# Substitutions in a minibinder against a bacterial nucleotide-binding domain-containing protein

The target is a bacterial nucleotide-binding domain-containing protein, or possibly one domain of it. Its site combines one face of a helix near the N-terminus, two strand residues and several loops, presenting both nonpolar and charged side chains.

Target sequence: MDNEALPLNESLFYIQRSLHKNSNEIGISLNSLSHHQKPKWEISSIAKTDVGIKADYSWHGFRFKQIKSGEALNKKGKLRFEVNALTLNIKDYDIYWQITNTGYEAINANCLRGDFYNSKLEQGKRIRTEETCYAGRHYVEAYLVKNGICYGKSKPFEVNIIDGLTFEWFNTKKLGG

The binder has 64 residues and three helices.

Starting sequence: MLTIEERLKEHRRIMTELKYIYGGNPENFDDETYSLFLAAVVFYQALFEKNGLDFDKLFYEVWR

Modelled complex:
């Protein structure tokens, strides 16, 4: 029977490993979701796909930390999204966001969405802010639009709001018995 | 196989040690320590809430 507390470094190691194992993108076909709305704009035949999304996460008002797509997060946080683009000058475009949630919590709350939203101008930057309310994997896409035509579209950024960790299965196997 | 009671003890120890080292102000953490702090918060909040526990109460019992 192992009732001793683990040393701090070992506990942090297992926590990081559990979150890492749960921080992989699972990548679903958003077009297969009935609530994922079709783009409102004609997509240019030369539309760029190298549009990126920078995401920052804050828990309970603590400082923001940049996160990666698929990174395991929890509820009661705030997300800020910003576009970066390598080939397009984003100042030439309006930036629209499509936010598509999945998961049983959003379904049960009758809050499934796949709709489009505007950016808010914050200190000269076009930002989309979201709160983490429902467990599940949620998707954020950015569209760069000029004169009703989309010239740039990001791949989906995956927001992974965990429902709980299977930390016990990671910690319940004792090597050497 | 850690029980929820063992996780509660683990949580209190980790948060107390972090608080002691940095005076309980995560704004003073370097980036690596802040990433570890957030990882611990994410893990324990998800685990405790899944088990019907009020993580905010448990967290602030340490970080008053």
């Amino acid at each position: 029977m192992d009732n001793e507390a683990l040393p701090l470094n070992e506990s942090l190691f297992y926590i990081q490993r559990s979150l890492h194992k749960n921080s992989n993108e699972i990548g679903i076909s958003l077009n297969s979701l009935s609530h994922h709305q079709k783009p409102k704009w004609e997509i240019s035949s030369i539309a760029k796909t190298d549009v990126g999304i920078k995401a920052d996460y804050s828990w309970h008002g603590f400082r923001f930390k940049q996160i990666k797509s698929g990174e395991a997060l929890n509820k009661k946080g705030k997300l800020r999204f910003e576009v970066n683009a390598l080939t397009l000058n984003i100042k030439d475009y309006d930036i629209y966001w499509q936010i598509t949630n999945t998961g049983y919590e959003a379904i049960n709350a009758n809050c499934l969405r796949g709709d489009f939203y505007n950016s808010k101008l914050e200190q000269g930057k076009r930002i989309r802010t979201e709160e983490t309310c429902y467990a599940g994997r949620h998707y954020v896409e950015a569209y760069l639009v000029k004169n009703g035509i989309c010239y740039g579209k990001s791949k989906p950024f995956e927001v992974n709001i965990i429902d709980g960790l299977t930390f016990e299965w990671f910690n319940t196997k004792k090597l050497g018995g | 196989m850690l029980t929820i009671e063992e996780r509660l003890k683990e949580h209190r120890r980790i948060m107390t040690e972090l608080k002691y080292i940095y005076g309980g102000n995560p704004e003073n953490f370097d980036d690596e320590t802040y990433s570890l702090f957030l990882a611990a918060v994410v893990f324990y909040q998800a685990l405790f809430e899944k088990n019907g526990l009020d993580f905010d109460k448990l967290f602030y019992e340490v970080w008053r």

All structures and binding outcomes here are computational estimates, and none has been measured. Each trial modifies the current lead, initially the starting design, and is compared with it. Substitutions always refer to the binder.

## The target's W59–K65 segment

Trial 1 combines D31K and L38A in binder helix 2, where D31 forms a salt bridge with target R63 and L38 rests against target K65. The pair is predicted to weaken binding greatly. No reliable bound arrangement emerges, so new contacts cannot be assigned. Lysine would put a positive charge beside the arginine and alanine would remove packing surface, but their contributions cannot be separated.

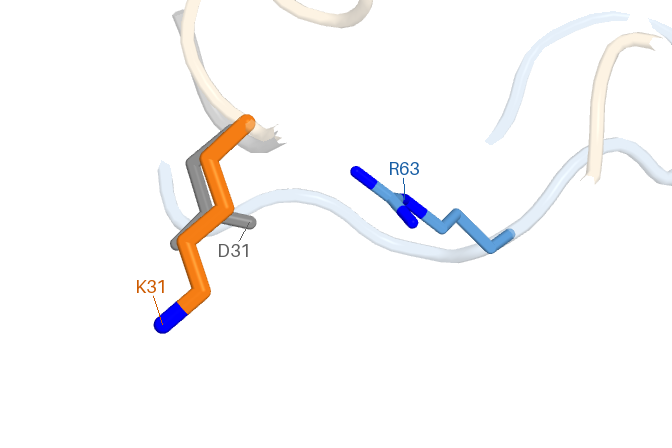
D31K is overlaid on the earlier design's pose near target R63, with the old side chain gray, the new one orange and target residues blue. These views use one predicted model apiece and draw its polar contacts as dashes; the text goes by what most predictions agree on, which may be fewer bonds.

Trial 2 pairs D31P, at the same salt bridge, with F59M in helix 3, where the phenylalanine lies against target W59 and F62. Affinity is expected to fall sharply, and again the binder cannot be placed with confidence. Proline removes the charge and restricts the backbone, while methionine replaces a flat ring with a flexible chain. Either could be responsible.

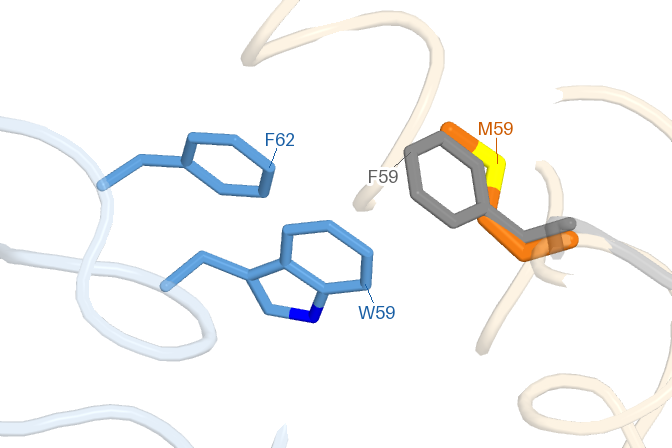
F59M is overlaid on the earlier design's pose beside target W59 and F62.

Trial 3 makes Y34D in helix 2. The tyrosine contacts target F62, R63 and K65 and hydrogen-bonds to the R63 backbone. This substitution is predicted to be severely damaging. Aspartate forms a salt bridge with R63 and still touches K65, but loses the F62 contact and the backbone bond. Elsewhere, binder L38 gains contact with target Y57, while binder E10 disengages from target S11 and binder E27 loses a backbone bond to R63. An added charge pair apparently cannot replace a well-seated aromatic ring.

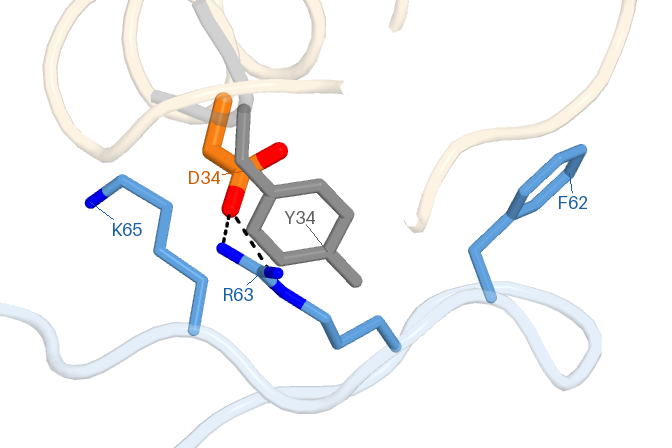
Y34D is shown with target F62, R63 and K65.

Trial 4 introduces M1R and F59Y. The binder's N-terminal methionine only grazes target N171 and T172, whereas F59 sits against target W59 and F62. Binding is predicted to weaken greatly, with no dependable model of the complex. The tyrosine hydroxyl may fit poorly among these aromatic rings. Both F59 variants carry a second substitution, however, so a need for phenylalanine remains an inference.

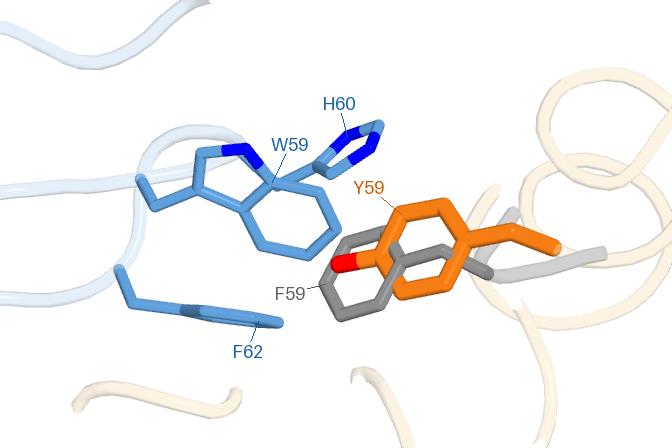
F59Y is shown with target W59, H60 and F62.

Trial 5 makes E27N in the loop between helices 1 and 2. E27 lies against target R63 and shares hydrogen bonds with it that involve each residue's backbone. The substitution is predicted to strengthen binding, and this variant becomes the current lead. N27 retains those bonds and now contacts target F62. The shorter, neutral side chain may fit more closely against this target loop.

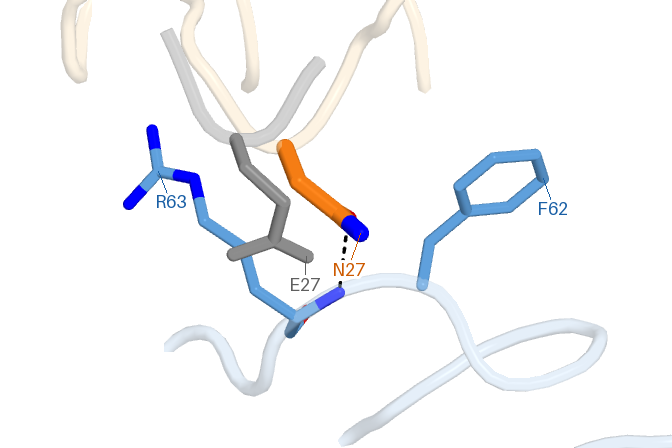
E27N is shown with target F62 and R63.

## The binder's central helix and preceding loop

Trial 6 makes L47V at a helix 2 position with no consistent target contact. Predicted binding is essentially unchanged, and the current lead keeps leucine. Valine touches target W169, but this extra nonpolar contact seems to add little.

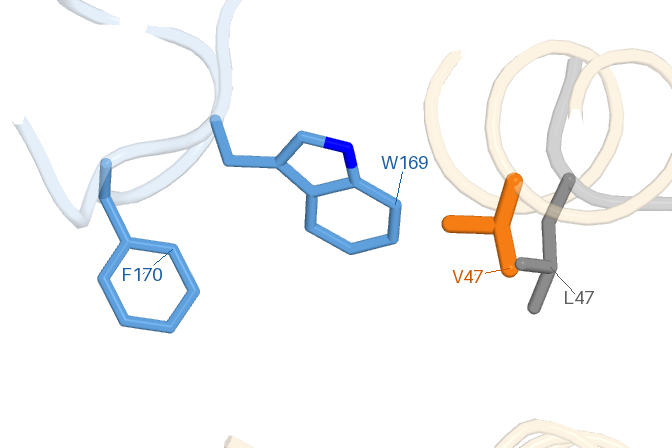
L47V is shown with target W169 and F170.

Trial 7 makes V42D in the middle of helix 2, where valine nestles among target L19, L73 and N74. It is expected to reduce affinity drastically. No trustworthy bound structure is obtained. The likely cause is the cost of stripping water from a carboxylate to bury it in a largely nonpolar pocket.

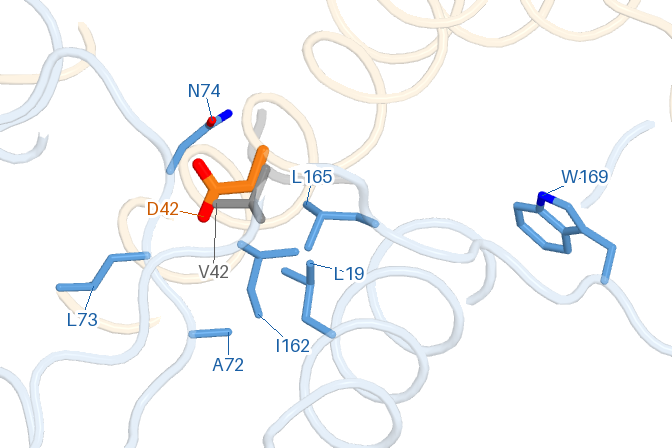
V42D is shown among target L19, A72, L73, N74, I162, L165 and W169.

Trial 8 makes A39K in helix 2, where alanine has only glancing contact with target I15, Q16 and L19. The substitution is predicted to be tolerated without benefit and is not retained. Lysine lies against L19, perhaps using its hydrocarbon stem while leaving its charge in solvent.

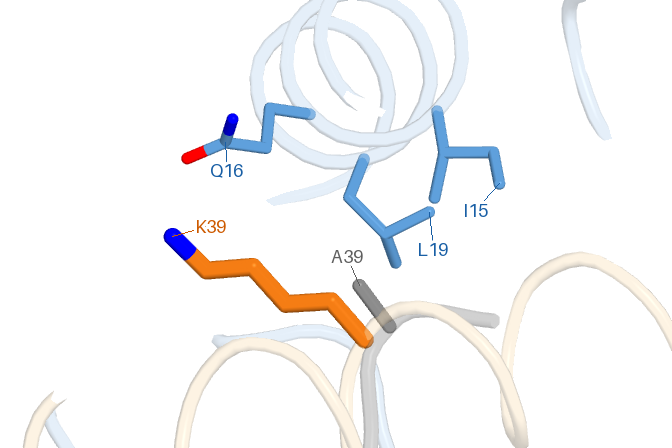
A39K is shown with target I15, Q16 and L19.

Trial 9 makes F29L in the loop, at a residue whose backbone hydrogen-bonds to target R63. It is predicted to weaken binding, so F29 stays. The backbone bond survives, but other contacts shift: binder I21 replaces I14 against target L8, F37 meets target W59, and the V41 backbone bonds to target N74. These shifts do not clearly explain the loss, although the ring may help support the binder's own fold.

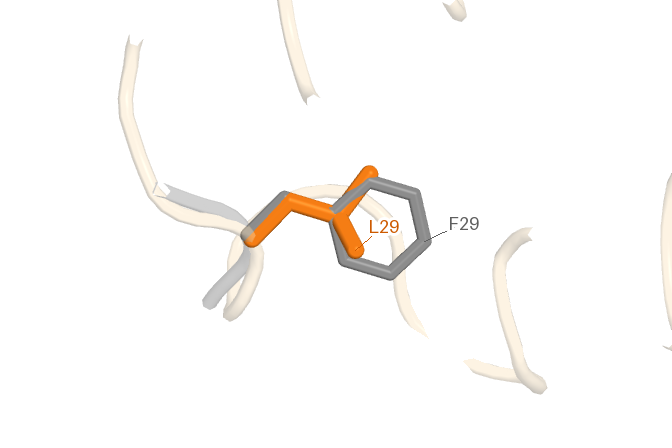
F29L is shown with no target residue near enough to draw.

Trial 10 makes L36E in helix 2, where leucine contacts target L12 and Q16. Expected affinity stays about level, and the current lead stands. Glutamate keeps only the L12 contact, while binder E49 gains a hydrogen bond to the backbone of target G164. Position 36 probably has enough access to water to accommodate a charge, unlike position 42.

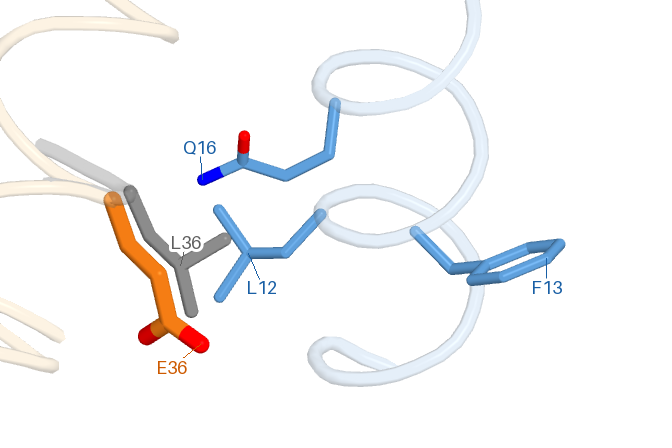
L36E is shown with target L12, F13 and Q16.

Trial 11 makes D31E, lengthening the acidic partner of target R63. The effect on binding is predicted to be neutral, and aspartate is kept. Glutamate preserves the salt bridge. Together with the paired substitutions in trials 1 and 2, this suggests that negative charge matters more here than exact length.

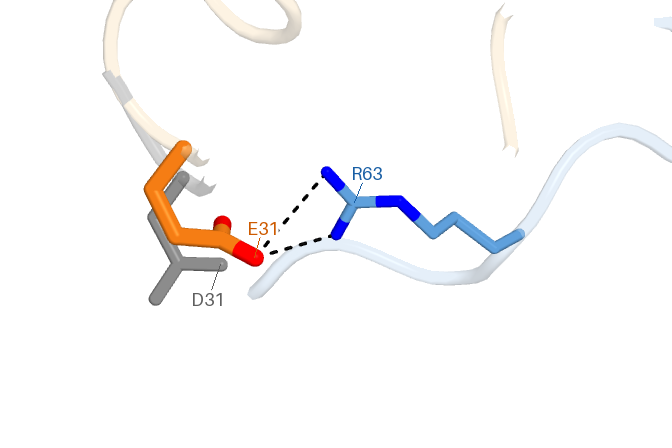
D31E is shown with target R63.

## Contacts around target W59 and N74

Trial 12 combines V41T in helix 2 with Y60W in helix 3. V41 rests on target W59, and Y60 lightly brushes target H60 and F62. The pair is expected to enhance affinity, and both substitutions join N27 in the current lead. T41 keeps the W59 contact and hydrogen-bonds to target N74 through both backbone and side chain, while W60 settles against H60. Meanwhile, binder Q45 loses a hydrogen bond to N74, and binder E49 approaches the similarly charged target D163. Threonine offers a hydroxyl within a valine-like shape, and tryptophan offers a broader ring. Either or both may account for the gain.

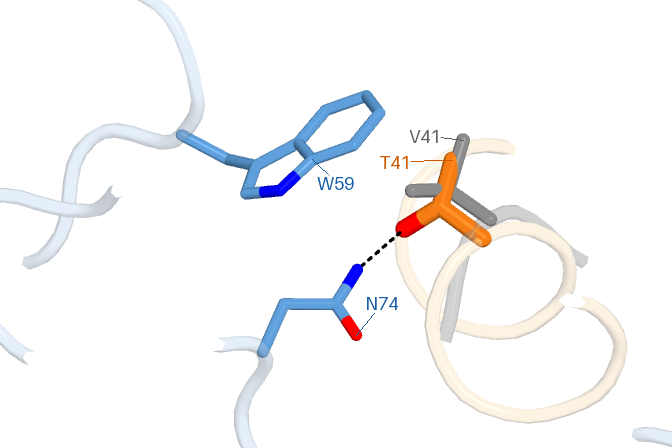
V41T is shown with target W59 and N74.

## The binder's first helix and neighboring positions

Trial 13 pairs I14V in helix 1 with A40T in helix 2. I14 contacts target L8 and L12, and A40 scarcely reaches target I15. The pair is predicted to be tolerated, with no clear gain, and is not carried forward. V14 keeps only L8, while T40 makes fuller contact with I15. The two effects may cancel, or both may be small.

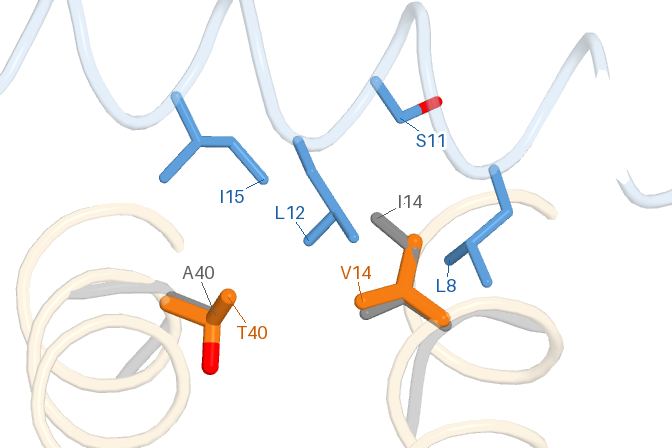
I14V and A40T are shown with target L8, S11, L12 and I15.

Trial 14 makes N27D in the loop, where asparagine touches target F62 and hydrogen-bonds with target R63. Little change in affinity is expected, and N27 remains. Aspartate reproduces the same contacts. Since both short residues serve, the earlier gain over glutamate probably reflects length more than removal of charge.

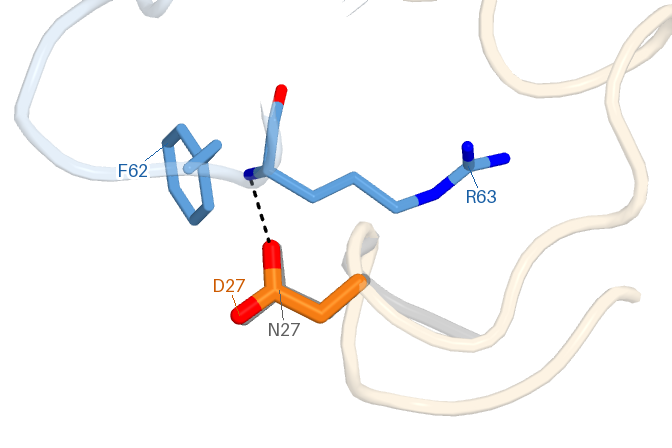
N27D is shown with target F62 and R63.

Trial 15 makes Y22A in helix 1, replacing a tyrosine that has no persistent contact with the target. The substitution is predicted to be advantageous and enters the current lead. Alanine makes no lasting contact either. Elsewhere, binder I14, N27 and S35 gain contacts with target S11, R63 and K65, respectively, while binder F43 leaves target F167. Removing the ring may let the binder settle differently, an indirect explanation that the contacts cannot confirm.

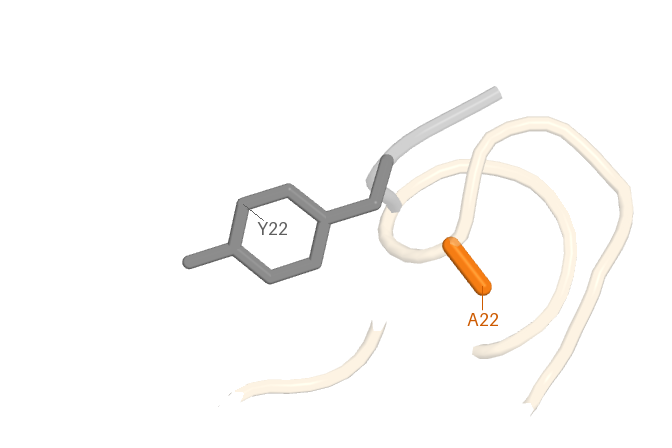
Y22A is shown with no target residue close enough to include.

## The assembled interface

The best design overall carries Y22A, E27N, V41T and Y60W, and is predicted to bind far more strongly than the starting design. Its interface is modelled with confidence.

Final sequence: MLTIEERLKEHRRIMTELKYIAGGNPNNFDDETYSLFLAATVFYQALFEKNGLDFDKLFWEVWR

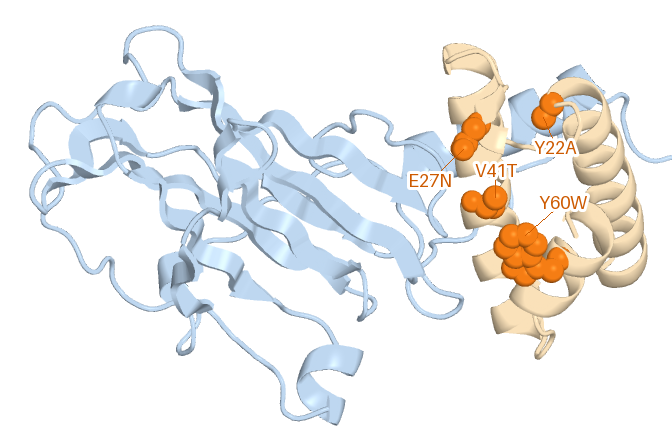
The whole final complex is shown with the target pale blue, the binder pale orange and side chains that differ from the start as orange spheres.

The predictions favor a nonpolar center on helix 2. Binder V42 fills the pocket formed by target L19, A72, L73, N74 and I162, while binder F43 and Y44 cover target I15. Around target W59 and F62, the modelled interface rests on aromatic side chains at binder positions 34, 37 and 59. Among all these positions, only 34 and 42 are tested by single substitutions.

Around this center, the predictions favor a short polar residue at binder position 27 and an acid at 31, both engaging target R63, with phenylalanine preferred to leucine at 29. They also favor alanine over tyrosine at 22, and the combination of threonine at 41, bonding to target N74, with tryptophan at 60, against target H60. Positions 36 and 39 accept the charged residues tried. The clearest changes to avoid are aspartate in the pocket at 42 and aspartate in place of the ring at 34. Removing the acid at 31, trimming L38 or replacing F59 also appears risky, although that evidence comes only from paired substitutions.